Scientist: The target is a bacterial DUF86 domain-containing protein: MKDRYIFIAAALESIELIQSYIEGYDLTGFLADRKTQDAVIRNLEIIGQALKDFGIETLLAEQPNMPWREIAGMRNVLAHEYLGVDSVMVWETVQTHLDTLQQALETIMEQPNL

The starting antibody Fv, with heavy (H:) and light (L:) chains each numbered sequentially, is: VH: QVQLQESGPGLVKPSETLSLTCTVSGGSISSGGYWWGWIRQPPGKGLEWIGSIYSGGFTNYNPSLKSRVTISVDTSKNQFSLKMNSMTAADTAVYYCARDGGPSYDDDGDYVGRADDYWGQGTLVTVSS VL: QSALTQPPSVSGAPGQRVAISCTGSSAYIGDRYKVHWYQQLPRTAPKLLIYGNSNRPSGVPDRFSGSQSGTSASLVITGLQPEDEADYFCQSGGNIFGPEVFGTGTKVTVL

Structure prediction before any mutation:
């Protein structure tokens, strides 16, 4: 149970990296910067995998008001086959939900008896 | 099993606000794991998704309707609601509520997206002066 | 507007096979999204028929099957029955941000 906290810490680290990478951007700037897009997408994939490794059912038990299944599955939606990434959707994910996700994960980290 | 029932007025005047409520029975909005949605169907036409809400207040709206739509949840009554401002004749439709987001994963563990697995019977809303 | 196109109608005699296509751009059908199918009997609400391209919910007969290839999905009804006369809709999308998108609908007529 407590060893699983490494996955929450990994997800939180990736959130902080994304926030750093997009600091000062608007959508137009983000769409013009392929390197930053790729860095953000990789960290969203890390977040999704970390949540799966922690355990979706445990996340739902602790924070039932967060859509953990959809959050963990978002990389399936963000990835294109060969043709790349929906960068507008990546931007919308980050701008709308990343802070709320961060707060939910910080709350879970504060519960040492998991 | 899970049952959904729409309630609200069947007639709305142009420019006024539609307010509908969906009552959920046989399941709980607050238990998590599902989204709760509104879909409409103009008479003789196809389906248009309006928006969905997760019990924690996360909302997702059809971009073409977003500016005039609000969806909310009342977990103590096991209900969720639709408000749609500035109604016009083009908004005349059958309005359905639905459980949206089940099943999210298949038996192989692959994400399949949200599907509307339970629907209310629908309520006709006519916008007329 | 609908990003998923279906034929307006298909027909078949009882016992025959009919197929309904659902075509869209790679933004809505392909590796990114799975396709769901709904049956709407006359004057009733839609009912989930197929999810995740090919999975049947409990209670759906195995004469209904779904598949996806490229930017197209297909619903196949074998052993067509009179009670299969209905409208059928495909649907994709519906992630944390993306809209749910329904197909244009197909009326199945049993001759």

Colleague: Every structure and binding outcome here is a prediction, with no measurement behind it.

Scientist: The first round is H:p.Phe58Ile + L:p.Asp31Ser. H:Phe58 rests against the target's Met66, Pro67 and His97, while L:Asp31 has no lasting contact. What happens?

Colleague: The pair is predicted to be neutral, so the start remains the incumbent. H:Ile58 keeps Met66 and Pro67 but loses His97, and the binder shifts, breaking H:Tyr105's hydrogen bonds to the target's backbone. Those contacts appear dispensable.

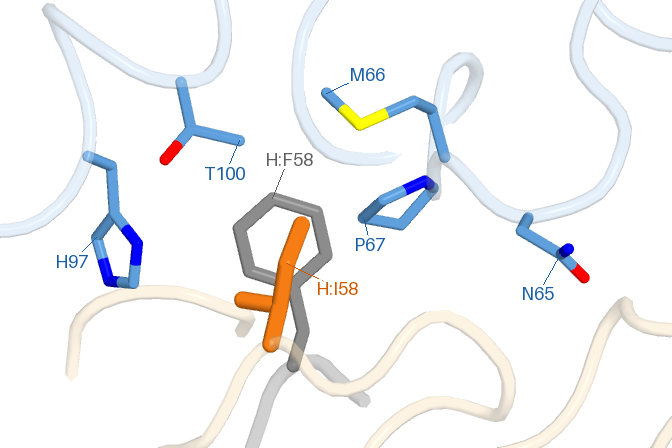
H:p.Phe58Ile near the target's Met66, Pro67 and His97, with old side chains gray, new ones orange and target residues blue. The close-ups each come from a single predicted structure, whose polar contacts are dashed; the text counts only contacts that most of the models share.

Scientist: What about L:p.Asp31Gln + L:p.Ile96Gln? L:Ile96, in CDR-L3, grazes the target's Pro67 and Ile71.

Colleague: This variant is predicted to bind more weakly, with no reliable placement on the target. A polar amide may suit those nonpolar neighbors poorly, though neither change is tested alone.

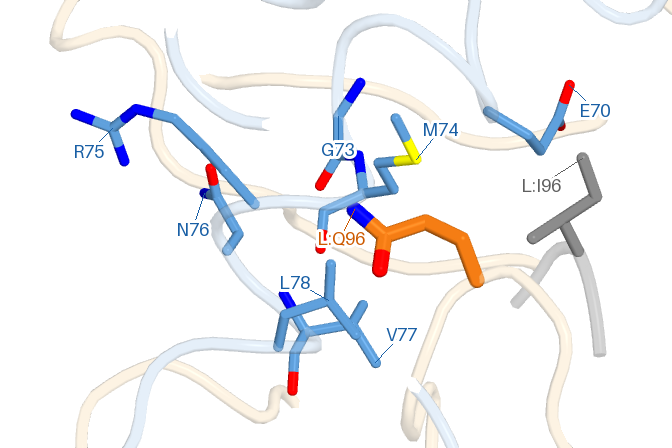
L:p.Ile96Gln, overlaid on the earlier pose, near the target's Glu70 and Met74.

Scientist: Next comes H:p.Gly33Gln + H:p.Gly56Thr + H:p.Arg114Asn + L:p.Phe97Tyr. H:Gly33's backbone hydrogen-bonds to the target's Arg69, H:Gly56 and H:Arg114 brush Asn65 and Glu70 respectively, and L:Phe97 lies against Thr93 and His97.

Colleague: The set is computed to be strongly unfavorable and yields no trustworthy pose. Glycine permits backbone shapes that other residues resist, so replacing it might distort these loops, but any of the changes could be responsible.

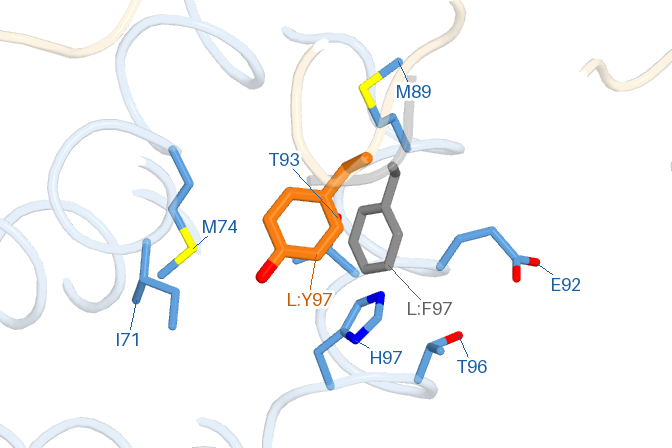
L:p.Phe97Tyr near the target's Met74, Thr93 and His97.

Scientist: And H:p.Tyr54Glu + H:p.Tyr105Arg + H:p.Tyr111Asp + L:p.Arg32Leu? H:Tyr54 covers the target's Asn65 to Pro67 and hydrogen-bonds to that loop's backbone. H:Tyr105 bonds to the backbone of Arg69 and Gly73, H:Tyr111 lies along Glu70, Gly73, Asn76 and Val77, and L:Arg32 bonds to His80.

Colleague: That design is far less likely to bind, by the model, and its position is uncertain. Trading broad aromatic rings for charges probably removes too much packing surface.

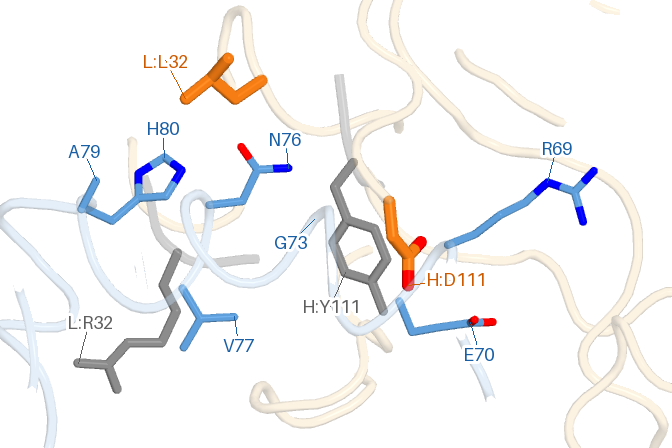
H:p.Tyr111Asp and L:p.Arg32Leu near the target's Glu70, Val77 and His80.

Scientist: How does H:p.Ser31Thr + H:p.Phe58Leu + H:p.Tyr105Thr + L:p.Phe97Leu fare? H:Ser31 has no regular partner; the others touch the target around Pro67, Arg69 and Thr93, respectively.

Colleague: It is predicted to bind about as well as the incumbent, which stays. H:Leu58 retains only Pro67 and H:Thr105 skims Arg69, while L:Leu97 settles among Met74, Val77, Leu78 and Thr93. That largely hydrophobic fit may offset the lost packing.

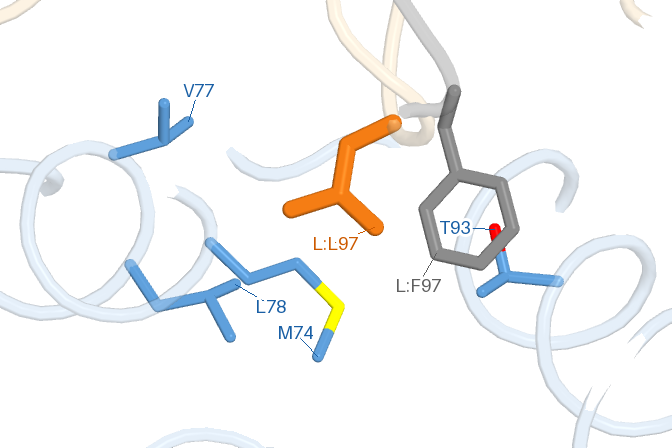
L:p.Phe97Leu, with the old binder overlaid on the new pose, near the target's Met74, Val77, Leu78 and Thr93.

Scientist: Take H:p.Trp35Arg + L:p.Phe97Tyr. H:Trp35, in CDR-H1, presses on the target's Pro67 and Glu70, and L:Phe97 on Thr93 and His97.

Colleague: The combination is predicted to be severely deleterious, leaving no dependable pose. Arginine could pair with Glu70 but probably cannot replace the flat ring against Pro67. Tyrosine at L:97 also recurs from round three, so its hydroxyl is another suspect.

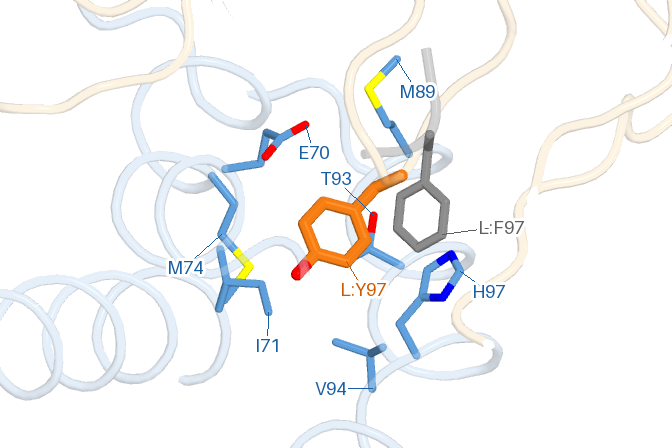
L:p.Phe97Tyr near the target's Ile71, Thr93 and His97.

Scientist: What of H:p.Gly33Leu + L:p.Asn95Glu? The glycine bonds to the target's Arg69, and the asparagine leans on Val77.

Colleague: Binding is predicted to be weaker, and the model cannot place the antibody with confidence. H:33 may have no room for a large side chain, or a charge beside Val77 may be costly.

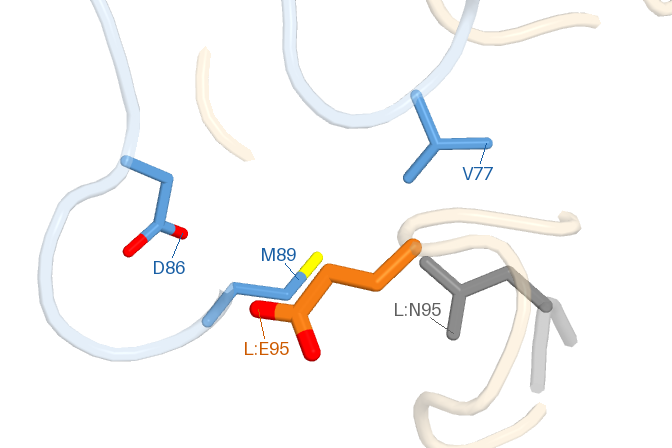
L:p.Asn95Glu, overlaid on the earlier pose, near the target's Val77, Asp86 and Met89.

Scientist: Now H:p.Ser104Asp + L:p.Asp31Gln + L:p.Arg32Ser + L:p.Tyr33Leu. H:Ser104 touches the target's Arg69 and hydrogen-bonds to Glu70. In CDR-L1, L:Asp31 is unengaged, L:Arg32 holds His80 and L:Tyr33 meets Val77.

Colleague: These are computed to be neutral and are not kept. H:Asp104 forms a salt bridge with Arg69, and the altered light loop hydrogen-bonds to Asn76, His80 and Glu81. Such polar contacts may merely replace bonds to water. The tolerance of L:Gln31 here also points toward L:Gln96 as round two's problem.

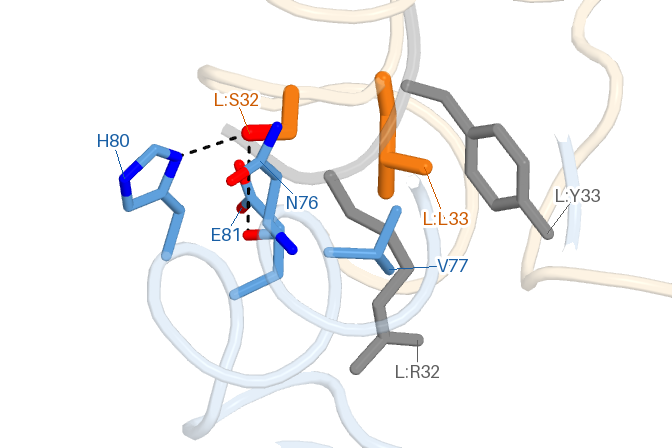
L:p.Arg32Ser and L:p.Tyr33Leu, with the old binder overlaid on the new pose, near the target's Asn76, Val77, His80 and Glu81.

Scientist: And L:p.Asp31Ser + L:p.Arg32Lys, where only the arginine has a steady partner, the target's His80?

Colleague: Predicted binding is essentially unchanged, and the incumbent stands. The pose moves, L:Lys32 rests on Asn76 instead, and H:Tyr105 loses its hydrogen bonds. The His80 bond seems optional.

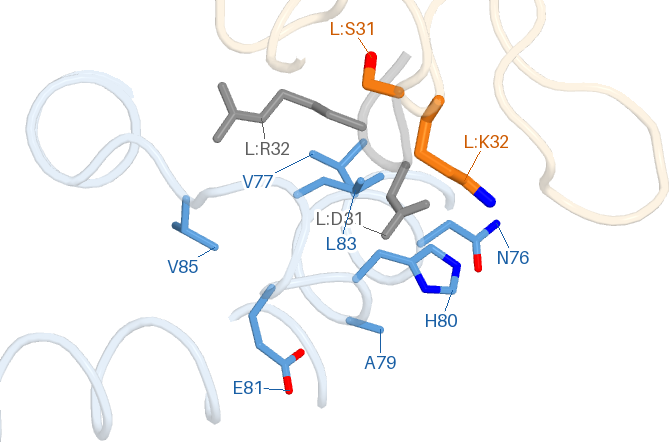
L:p.Arg32Lys and L:p.Asp31Ser near the target's Asn76, His80 and Glu81.

Scientist: What does H:p.Gly32Trp + H:p.Ser55Gln do? The old residues only just reach the target's Pro64 and Asn65, respectively.

Colleague: It is computed to be unfavorable, with no convincing pose. Both replacements are larger and might crowd this loop of the target, though the original contacts are too light to explain much.

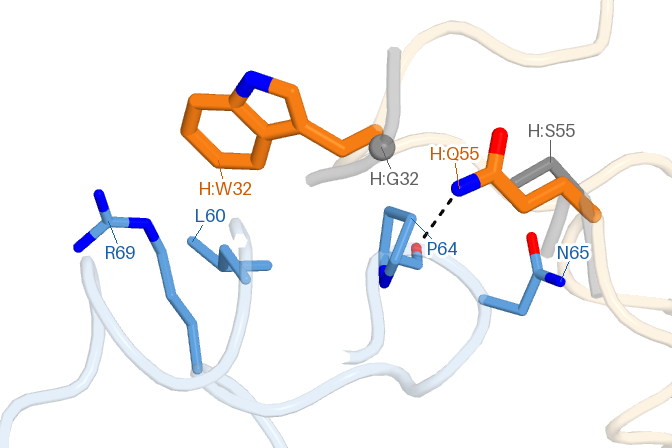
H:p.Gly32Trp and H:p.Ser55Gln near the target's Leu60, Pro64 and Asn65.

Scientist: Consider H:p.Gly32Val + H:p.Phe58Met + H:p.Tyr105Val + L:p.Arg32Thr. The originals sit at the target's Pro64, the patch around Pro67, Arg69 with Gly73, and His80, in that order.

Colleague: The result is about as likely to bind as the incumbent, by the model, and does not replace it. H:Val32 grazes Leu60, H:Met58 keeps Pro67 and His97, H:Val105 keeps Arg69, and L:Thr32 meets Val77. These positions appear to accept modestly sized, uncharged substitutes.

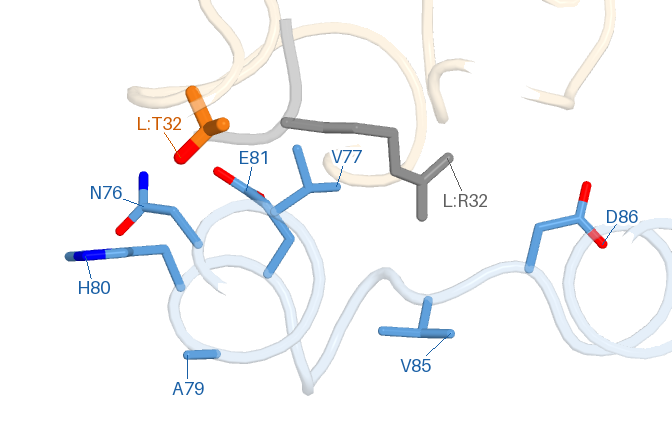
L:p.Arg32Thr near the target's Val77, His80 and Glu81.

Scientist: How about L:p.Ile96Leu + L:p.Gly98Arg? L:Ile96 skims the target's Pro67 and Ile71, and L:Gly98 has no consistent contact.

Colleague: This pair is predicted to bind more tightly and becomes the incumbent. In a shifted pose, L:Leu96 nestles against Glu70 and Ile71, its backbone hydrogen-bonding to Glu70 and Thr93. L:Arg98 brushes Glu81 and Met89, and L:Phe97 gains Leu78, although H:Tyr105 loses its hydrogen bonds. Leucine's different branching may seat the loop better, but the arginine could contribute too.

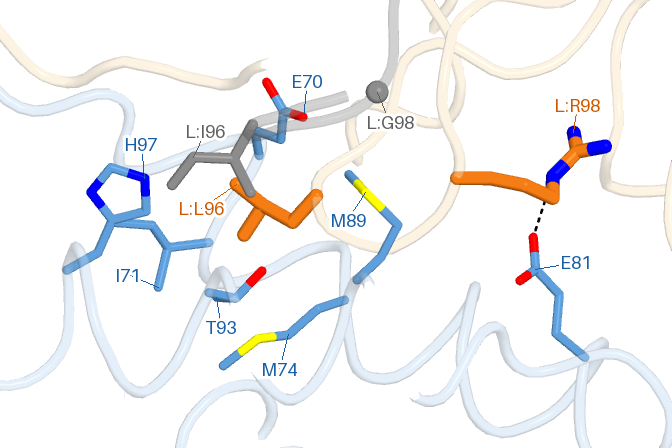
L:p.Ile96Leu and L:p.Gly98Arg near the target's Glu70, Ile71, Glu81 and Thr93.

Scientist: On that background comes H:p.Phe58Leu + H:p.Arg114Tyr + L:p.Leu96Pro + L:p.Arg98Ile. H:Phe58 covers the target's Met66, Pro67 and His97, and H:Arg114 now makes a salt bridge with Glu70. L:Leu96 engages Glu70, Ile71 and Thr93, while L:Arg98 brushes Glu81 and Met89.

Colleague: The set is predicted to be deleterious. The binder moves, H:Leu58 loses Met66, L:Ile98 finds Val77, and H:Tyr114 hydrogen-bonds to Glu70 without pairing its charge. L:Pro96 loses Ile71 and the backbone bonds, consistent with proline lacking an amide hydrogen. The losses around Glu70 are plausible causes.

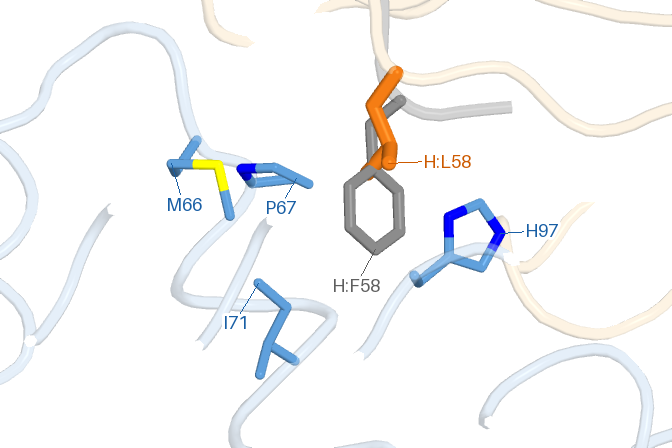
H:p.Phe58Leu near the target's Met66, Pro67 and His97.

Scientist: What about H:p.Tyr54Ile + H:p.Tyr105Val + H:p.Gly109Asn + H:p.Arg114Tyr? H:Tyr54 spans the target's Asn65 to Pro67, H:Tyr105 rests on Arg69, H:Gly109 grazes it, and H:Arg114 pairs with Glu70.

Colleague: This one is predicted to bind much more weakly, and no credible pose emerges. Valine at H:105 is tolerated in round eleven, so suspicion falls more on the others, particularly the missing ring and salt bridge.

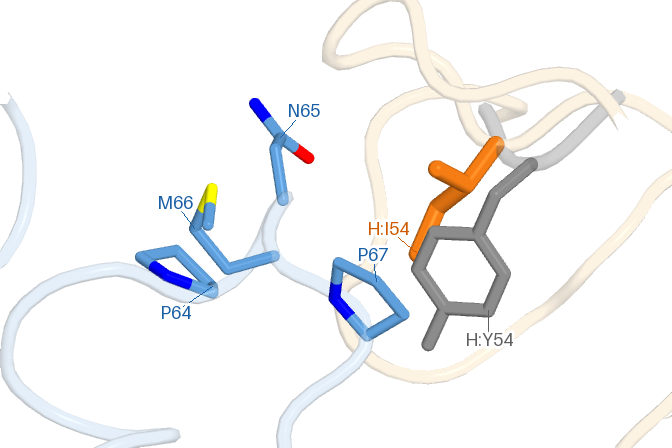
H:p.Tyr54Ile near the target's Asn65, Met66 and Pro67.

Scientist: Then H:p.Gly32Ala + H:p.Asp100Glu + H:p.Gly102Asp + H:p.Ser104Asp, at positions with no steady hold on the target in the incumbent?

Colleague: Together they are computed to be favorable and are carried forward. H:Ala32 just reaches Leu60 and H:Asp102 just reaches Arg69, which hardly explains the gain. Elsewhere, H:Trp49 meets Met89, H:Gly56 forms a backbone bond with Asn65, and L:Leu96 adds Met74, so the effect may be indirect, through loop shape.

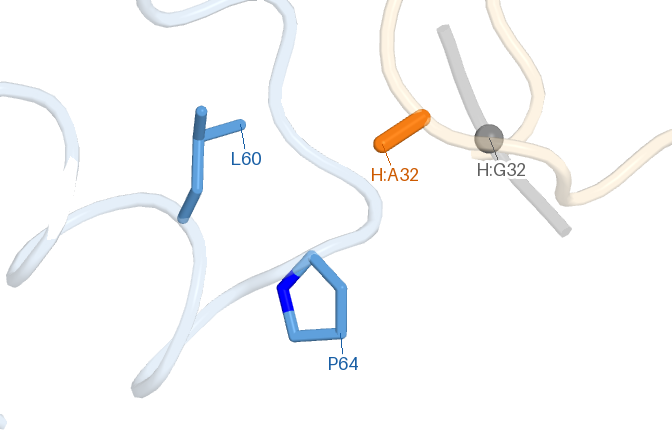
H:p.Gly32Ala near the target's Leu60 and Pro64.

Scientist: And H:p.Gly109His + L:p.Tyr33His + L:p.Leu96Ser + L:p.Pro99Val? H:Gly109 now hydrogen-bonds to the target's Asn76, and L:Tyr33 to Glu81's backbone. L:Leu96 lies against Glu70, Ile71 and Met74, and L:Pro99 against Met89.

Colleague: The variant is less likely to bind, by the model. The pose shifts, the new light-chain residues all lack steady contacts, and H:His109 merely grazes Lys52. Serine is probably too small and polar to replace leucine, and losing proline may loosen the loop.

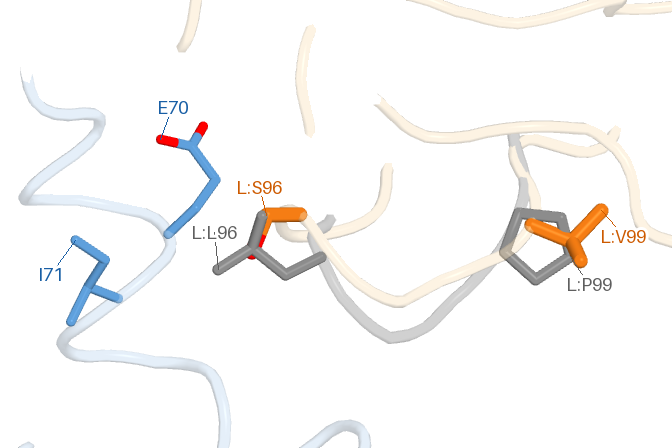
L:p.Leu96Ser and L:p.Pro99Val, with the old binder overlaid on the new pose, near the target's Glu70 and Ile71.

Scientist: What follows from H:p.Tyr105Phe + H:p.Tyr111Phe + L:p.Asn55Lys + L:p.Phe97Leu? H:Tyr105 rests on the target's Arg69, H:Tyr111 brushes Glu70, and L:Asn55 is unengaged. L:Phe97 sits among Leu44, Met74, Leu78, Val90 and Thr93, with a backbone bond to Asp86.

Colleague: The changes are predicted to be beneficial and are kept. H:Phe105 adds Gly73, H:Phe111 lightly touches Glu70, Val77 and Glu81, and L:Lys55 stays free. L:Leu97 retains Met74, Leu78, Val90 and the Asp86 bond, while L:Arg98 gains Val77. Shedding hydroxyls may ease burial, and leucine may fit more comfortably, but no change is isolated.

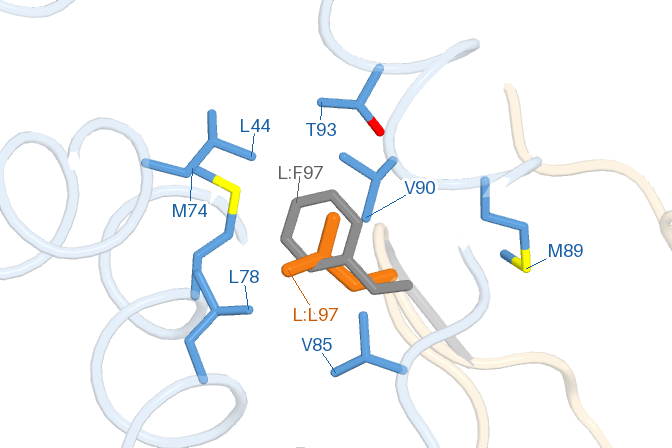
L:p.Phe97Leu near the target's Met74, Leu78 and Val90.

Scientist: Which design is best overall?

Colleague: This one, combining rounds twelve, fifteen and seventeen. It is predicted to bind far more tightly than the start, with a confidently modelled interface: VH: QVQLQESGPGLVKPSETLSLTCTVSGGSISSAGYWWGWIRQPPGKGLEWIGSIYSGGFTNYNPSLKSRVTISVDTSKNQFSLKMNSMTAADTAVYYCAREGDPDFDDDGDFVGRADDYWGQGTLVTVSS VL: QSALTQPPSVSGAPGQRVAISCTGSSAYIGDRYKVHWYQQLPRTAPKLLIYGNSKRPSGVPDRFSGSQSGTSASLVITGLQPEDEADYFCQSGGNLLRPEVFGTGTKVTVL

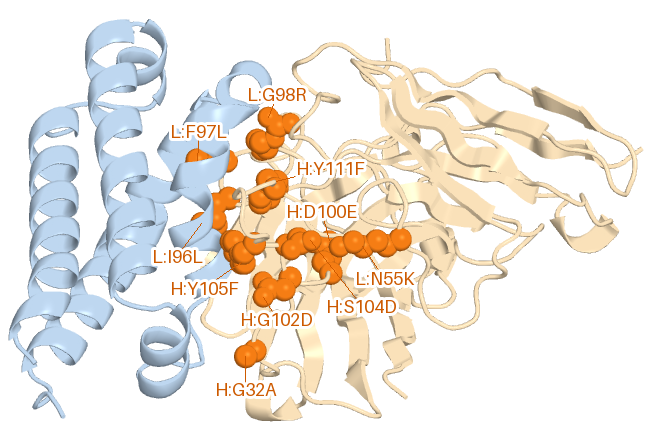
The final complex, with the target pale blue, the binder pale orange and side chains differing from the start as orange spheres.

Scientist: So what does this target want from a binder?

Colleague: The predictions favor hydrophobic packing from CDR-L3: L:Leu96 against the target's Ile71 and Met74, L:Leu97 against Met74, Leu78 and Val90, and L:Pro99 against Met89. They also favor aromatic H:Trp35 and H:Tyr54 around Pro67, with a nonpolar residue at H:58. Positive side chains complement the target's glutamates, with H:Arg114 at Glu70, L:Arg98 at Glu81 and framework H:Lys66 at Glu92.

H:105 and L:32 are more forgiving, and extra hydrogen bonds need not help. Although changes always come in groups, the predictions argue against polar residues or proline at L:96, tyrosine at L:97, bulk at H:33, and giving up H:Trp35, H:Tyr54 or H:Arg114.